The target is [ribosomal protein bS18]-alanine N-acetyltransferase from unclassified Elusimicrobiota.

Target sequence: MKLQFLPLHHSQVNEVLEIERLSFPEPWSQEMLEREITLMISHFYVAVLENRVVGYGGYWHINDEAHIVNLAVHPDFRSRGYGRALLEFLIRLMESQGVCKAFLEVRKSNLRAQKLYESLGFRVTGMRPNYYNNKEDAILMEKSLTLCTK

Starting minibinder: MEFSYREMLDEIFERVNEATGGDIWKVDVYRVLVVLEQLDEEELEAIETEADLRAALDRYYGKSGRVPPLDSIDVRPVLDVLLEFKEERRQ

The predicted pose of the binder on its target:
Amino acid sequence: MKLQFLPLHHSQVNEVLEIERLSFPEPWSQEMLEREITLMISHFYVAVLENRVVGYGGYWHINDEAHIVNLAVHPDFRSRGYGRALLEFLIRLMESQGVCKAFLEVRKSNLRAQKLYESLGFRVTGMRPNYYNNKEDAILMEKSLTLCTK
Amino acid sequence: MEFSYREMLDEIFERVNEATGGDIWKVDVYRVLVVLEQLDEEELEAIETEADLRAALDRYYGKSGRVPPLDSIDVRPVLDVLLEFKEERRQ
């Protein structure tokens, strides 16, 4: 079975929102997700398996930097390498755009996501206290991209 | 006033980095710039104070999930650069 990565379209919003609600205690709203379709700095993609959205993620790109703002896989499709494949796709896309450094935040308690990011060369660079509802700290992570010419 | 929104966002981002010496949460800068991208020219001209910019943030993010408390976002570095940018374009 071949996983495909496609730009987010309005027809996929409900499938993405289902994954959001299953994945996060504070899911993105429909309005926030739909705005990612039109934001010029946004590069938001779905992972599709046999016409079904199984994951999604995206980043905001300004100058030579990118900030990953969301990444998730449907619970029923986790542990199959789809999250890694999606993240690798996004990194390749960033490299093609001349991005030199990628950034993200992740919940301190989300050790699975942190391990995934570390396996792809992200490093912890800091912590922002009380980032999530003033209750949980964010771990800040960065990756220098290997094809950067600057 | 003639400018592309991409050019404006790139310029503001660079000037904020210079003005703060990088002593600011970059994701917060992105969050404010996303809001500026969604404003039309009339709305953008109307932003003159911190309260104006915070009202725009509140309207955009509303009851959004996974955003830090909006009052924890320091909008002043972006506001200062935006006001400089607008003044330069009036001349």

All structures and outcomes here are computed predictions, not laboratory measurements.

What does Glu37→Thr do in binder helix 2, where the glutamate touches target Leu39 and Met40 and hydrogen-bonds to the Met40 backbone? The predicted effect is neutral, so the starting design remains the incumbent. Threonine still touches Met40 but loses the bond, which seems dispensable here.

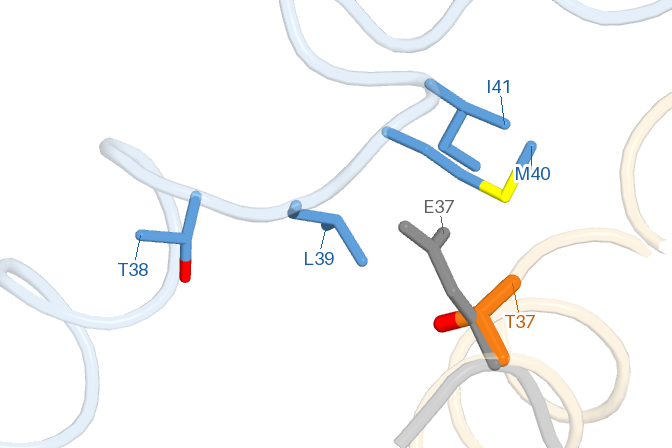
Binder Glu37→Thr beside target Leu39 and Met40, with the old side chain gray, the new one orange and target residues blue. In every panel, a dashed line is a polar contact in that particular model; the discussion ignores those that don't recur across predictions.

How does the binder loop respond to Val67→Phe, replacing a valine that grazes target Met32? The predicted effect is positive, and this variant becomes the incumbent. Phenylalanine rests against target Asn133, suggesting that its longer reach helps.

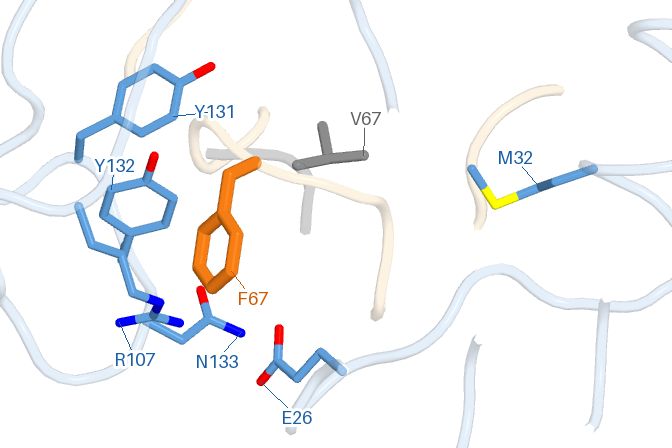
Binder Val67→Phe near target Met32, Tyr131 and Asn133.

Binder Asp10 in helix 1 hydrogen-bonds with target Asn63, while loop Pro68 lies against target Tyr131. What follows from Asp10→Leu with Pro68→Asp? The pair has a negative predicted effect and is dropped. Leu10 touches target Ile62 and Asn63 without those bonds, and Asp68 hardly reaches Tyr131. Either loss could be responsible.

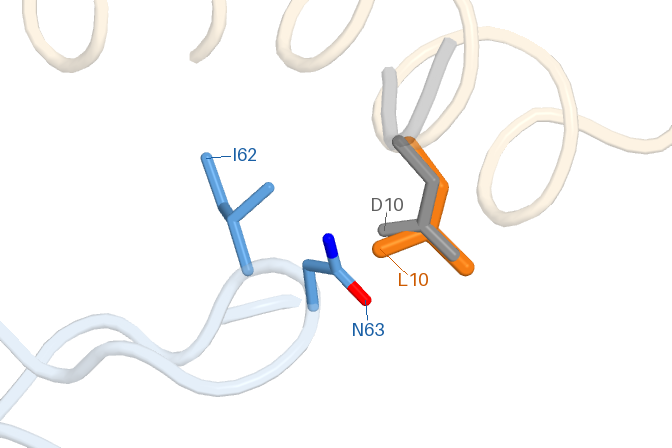
Binder Asp10→Leu beside target Ile62 and Asn63.

What if Ile24→Val, at a binder loop position with no lasting target contact, accompanies Phe67→Val, removing the ring beside target Asn133? The prediction is essentially unchanged, and the incumbent stays. Val24 also lacks steady contact, and Val67 only brushes target Tyr131 and Asn133. The contacts do not explain why undoing the earlier gain costs so little.

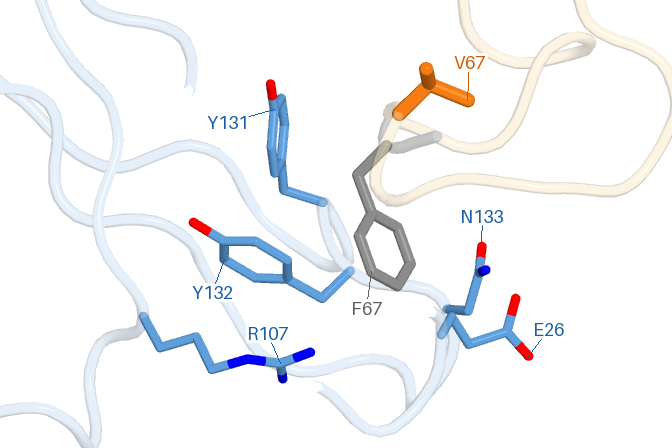
Binder Phe67→Val near target Tyr131 and Asn133.

Binder Leu9 touches target Met40, and binder Val34 meets target Leu39 and Trp60. How do Leu9→Val and Val34→Tyr fare? Their predicted effect is neutral, and neither is kept. Both positions retain these partners, and Tyr34 adds a hydrogen bond to target Arg35, perhaps offset by lost packing at binder Gln38 and Tyr60.

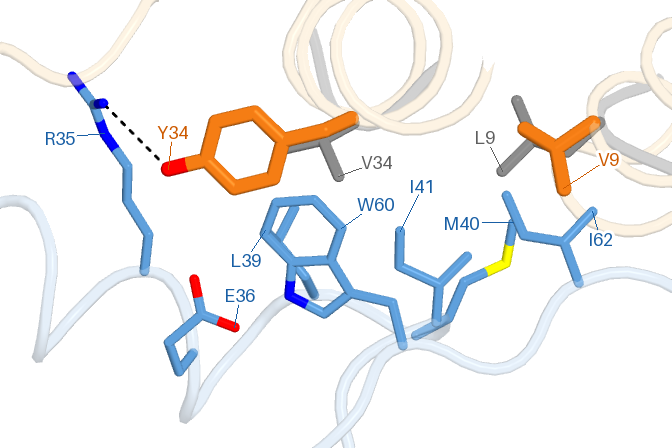
Binder Val34→Tyr and Leu9→Val with target Arg35, Leu39, Met40 and Trp60.

What comes of Asp71→Glu, at a binder loop position without a steady target partner? No real change is predicted, so the incumbent stands. Glutamate finds no partner either, and probably just preserves an exposed charge.

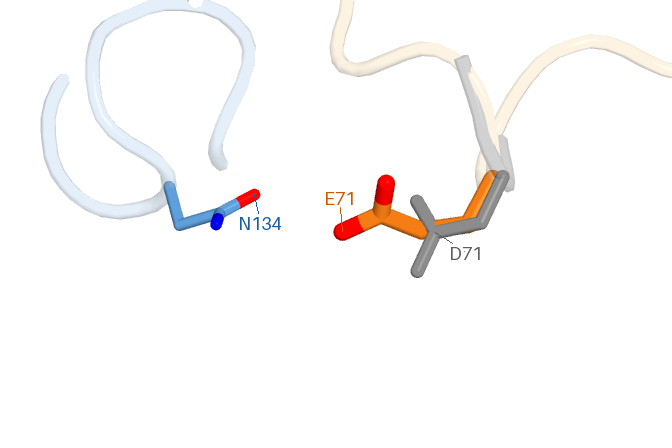
Binder Asp71→Glu near target Asn134.

How about the binder swaps Leu9→Phe and Phe67→Leu, whose old side chains touch target Met40 and Asn133, respectively? The predicted effect is negative, and both are discarded. Phe9 contacts target Met40 and Ile41, while Leu67 only skims target Tyr131 and Asn133. Since valine at 67 is tolerated in another pairing, extra bulk at 9 may contribute.

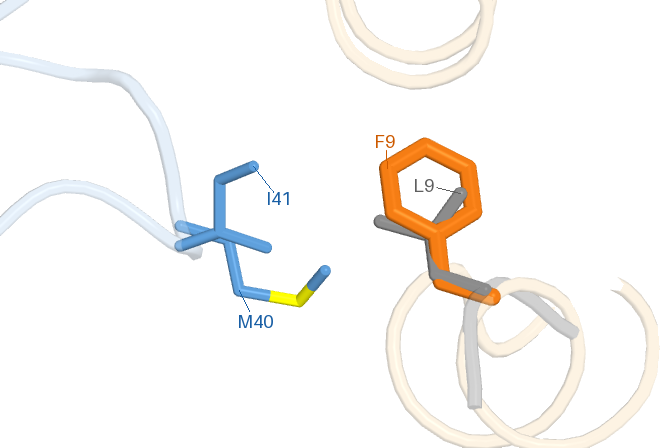
Binder Leu9→Phe beside target Met40 and Ile41.

Binder Tyr60 in helix 4 meets target Arg35 through packing and a backbone hydrogen bond; binder Arg66 forms a salt bridge with target Glu20 and touches Trp28. What do Tyr60→Glu and Arg66→Met do? A strongly negative predicted effect leaves the incumbent in place. Glu60 pairs with Arg35 and Met66 still touches Trp28, but the Glu20 bridge disappears, the binder shifts and helix 1 loses contacts. Arg66 may be an anchor, though neither swap is tested alone.

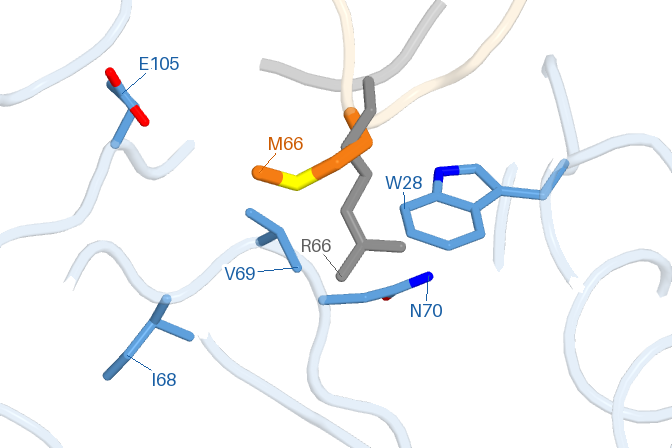
Binder Arg66→Met near target Trp28 and Asn70, with the old binder laid onto the new pose.

In binder helix 2, Lys26 pairs with target Glu65 and touches Phe103. Binder Tyr30 sits against target Trp60, Ile62 and His67 and hydrogen-bonds to the Glu65 backbone. What happens with Lys26→Arg and Tyr30→Phe? Together they have a positive predicted effect and are carried forward. Arg26 keeps lysine's partners, while Phe30 loses the bond and adds contact with target His61. This largely nonpolar site may prefer a ring without a hydroxyl, although arginine could also explain the gain.

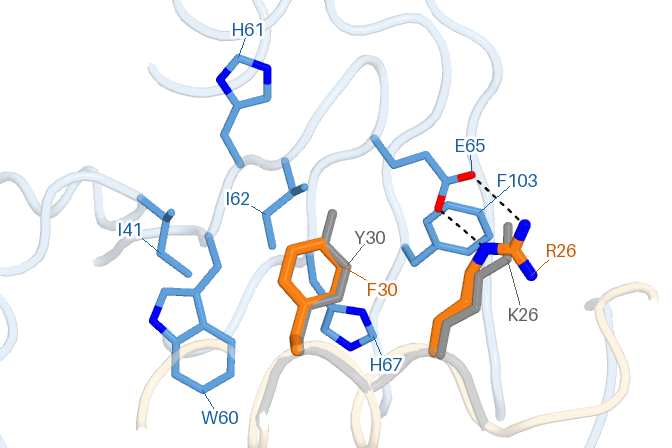
Binder Tyr30→Phe and Lys26→Arg among target Trp60, Ile62, Glu65, His67 and Phe103.

Binder Glu37 contacts target Leu39 and Met40, and binder Phe67 now meets target Glu26, Tyr131, Tyr132 and Asn133. Where do Glu37→Lys and Phe67→Glu lead? The predicted effect is sharply negative, and the variant is set aside. Lys37 merely grazes target Ile62, Glu67 retains only Tyr132, and binder Arg6 and Leu9 lose their packing against Met40. Both positions tolerate an uncharged replacement, so the new charges may be the problem.

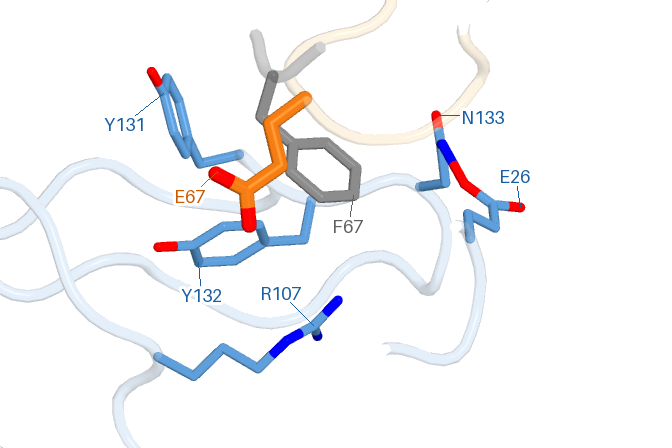
Binder Phe67→Glu near target Glu26, Tyr131, Tyr132 and Asn133.

In binder helix 1, Phe13 rests on target Ile62 and Glu65, which binder Asn17 approaches only lightly at Glu65. How do Phe13→His and Asn17→Leu turn out? Their predicted effect is positive, giving a new incumbent. His13 preserves the packing and hydrogen-bonds to target Asn63 and Glu65, while Leu17 stays marginal. A polar ring plausibly suits these polar neighbors, but its contribution is not isolated.

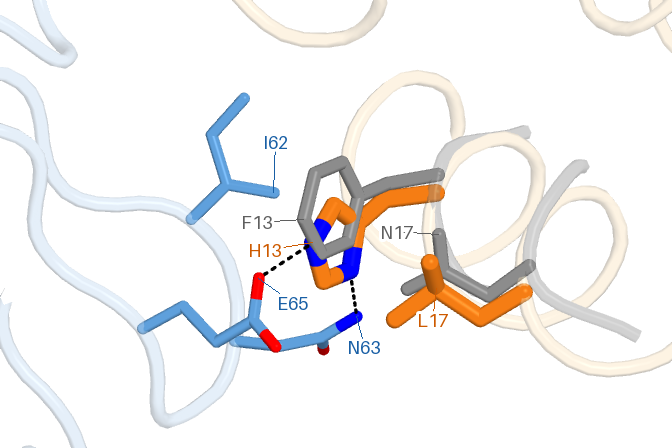
Binder Phe13→His and Asn17→Leu beside target Ile62, Asn63 and Glu65.

What does Ser64→Gly do where the binder loop touches target Met32? The predicted effect is negligible, and serine stays. Glycine scarcely reaches Met32, suggesting that this contact contributes little.

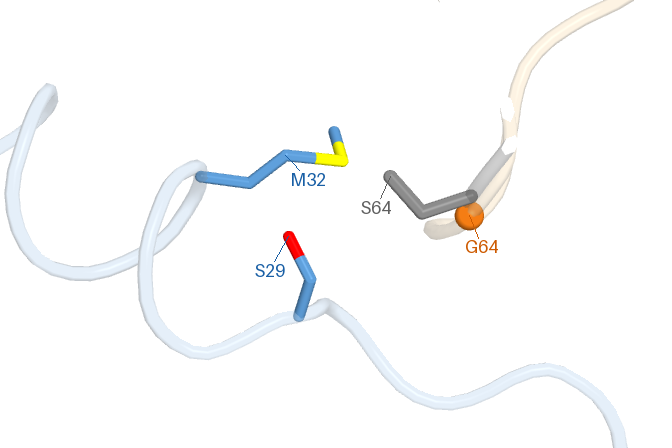
Binder Ser64→Gly near target Ser29 and Met32.

Binder Val27 touches target His67 and Glu105, while binder Phe30 nestles among target Trp60, His61, Ile62, Glu65 and His67. What results from Val27→Ala with Phe30→Trp? The variant is rejected, with a large negative predicted effect. Ala27 loses His67; Trp30 adds target Ala66 and a hydrogen bond to Glu65. Helix 1, however, loses bonds to target His61 and Asn63, so the larger ring may disturb the fit, possibly compounded by the smaller residue at 27.

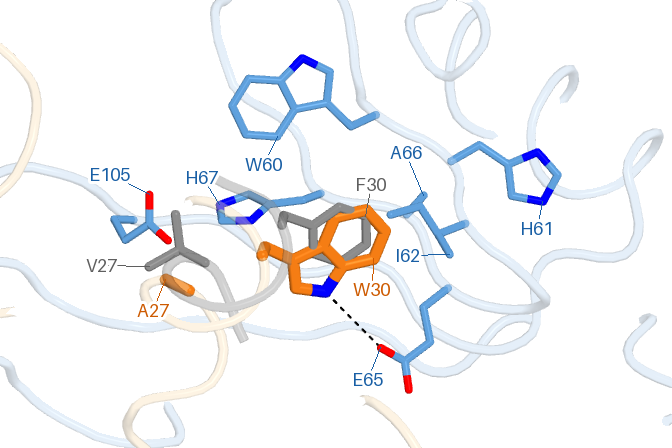
Binder Phe30→Trp and Val27→Ala among target Trp60, Glu65, His67 and Glu105.

How does Val34→Ala fare, given that this binder valine now touches target Leu39, Ile41 and Trp60? Its predicted effect is negative, so valine remains. Alanine reaches only Trp60 and is probably too small to cover this hydrophobic patch.

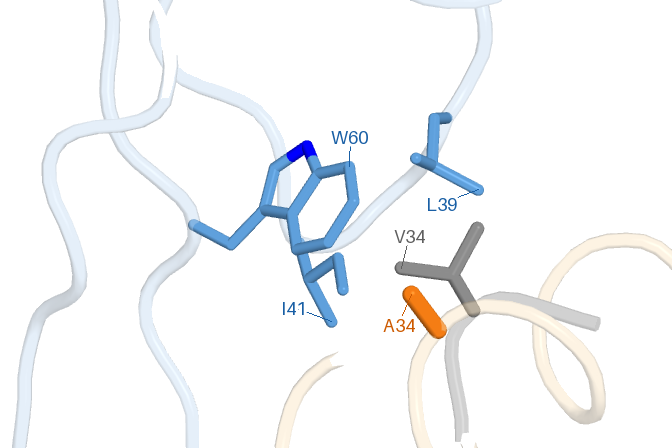
Binder Val34→Ala beside target Leu39, Ile41 and Trp60.

What about Asp10→Asn with Val27→Asn, where the binder's aspartate bonds with target Asn63 and its valine touches target His67 and Glu105? The predicted effect is neutral, and the incumbent holds. Asn10 preserves the bonds, suggesting that charge is unnecessary there. Asn27 hydrogen-bonds to target Glu105, Arg128 and Tyr131, gains perhaps balanced by the cost of burying an amide and by lost loop contacts with Arg128.

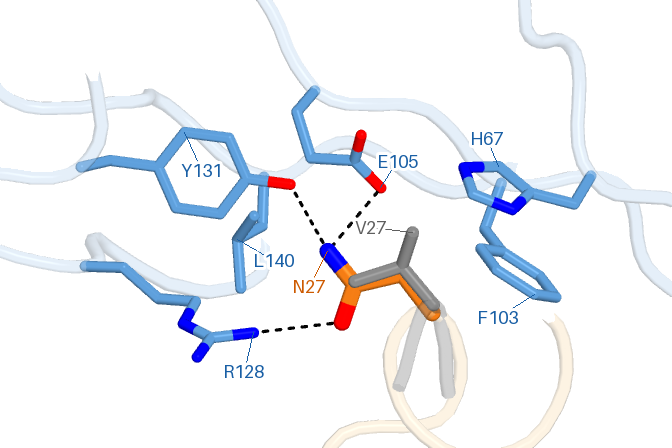
Binder Val27→Asn among target Phe103, Glu105, Arg128 and Tyr131.

Binder Arg31 leans on target Trp60, and binder Tyr60 on target Arg35. What do Arg31→Leu and Tyr60→Leu bring? The predicted effect is positive, and both are kept. The leucines retain those partners, including the backbone bond to Arg35. Elsewhere, binder Gln38 gains a hydrogen bond to target Arg35, and binder Arg66 gains one to the backbone of target Glu26. Leucine at 31 may help by removing a positive charge near target Arg128, though the credit cannot be divided between the swaps.

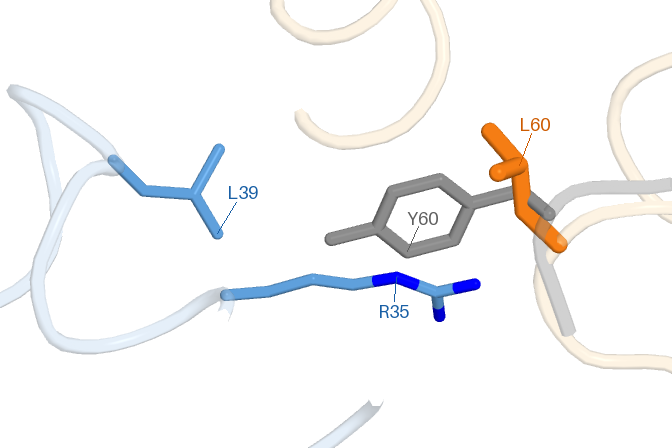
Binder Tyr60→Leu beside target Arg35 and Leu39.

This last variant is the best overall, predicted to be far better than the start and modelled with a confident interface. It carries Phe13→His, Asn17→Leu, Lys26→Arg, Tyr30→Phe, Arg31→Leu, Tyr60→Leu and Val67→Phe.

Final sequence: MEFSYREMLDEIHERVLEATGGDIWRVDVFLVLVVLEQLDEEELEAIETEADLRAALDRLYGKSGRFPPLDSIDVRPVLDVLLEFKEERRQ

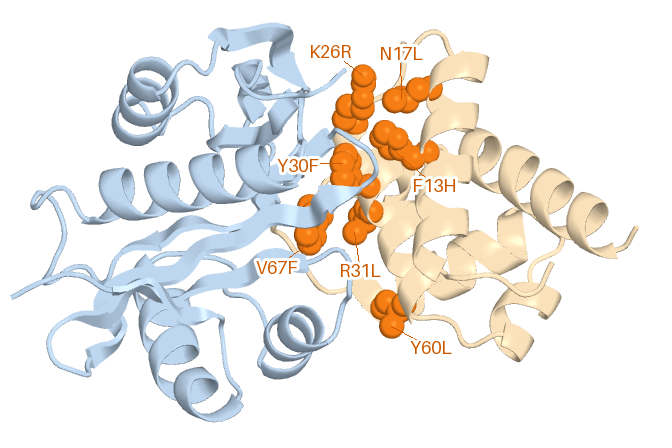
The final complex, with the target pale blue, the binder pale orange and side chains that differ from the start as orange spheres.

Against this target, the predictions favor a hydrophobic face on binder helix 2: Phe30, Leu31 and something larger than alanine at 34, covering target Trp60 and nearby Leu39, Ile41, Ile62 and His67. Around it they favor polar partners: hydrogen-bonding side chains at binder 10 and 13 for target Asn63 and Glu65, and positive charges at binder 26 and 66 for target Glu65 and Glu20, respectively. Phenylalanine is favored at binder 67, although its benefit depends on context and its partners vary, ending as target Trp28, Met32, Trp60 and Val69.

The predictions disfavor alanine at binder 34. With less certainty, because the swaps come in pairs, they also argue against tryptophan at 30, phenylalanine at 9, leucine at 10, lysine at 37, acidic residues at 60, 67 or 68, and giving up the Arg66 salt bridge.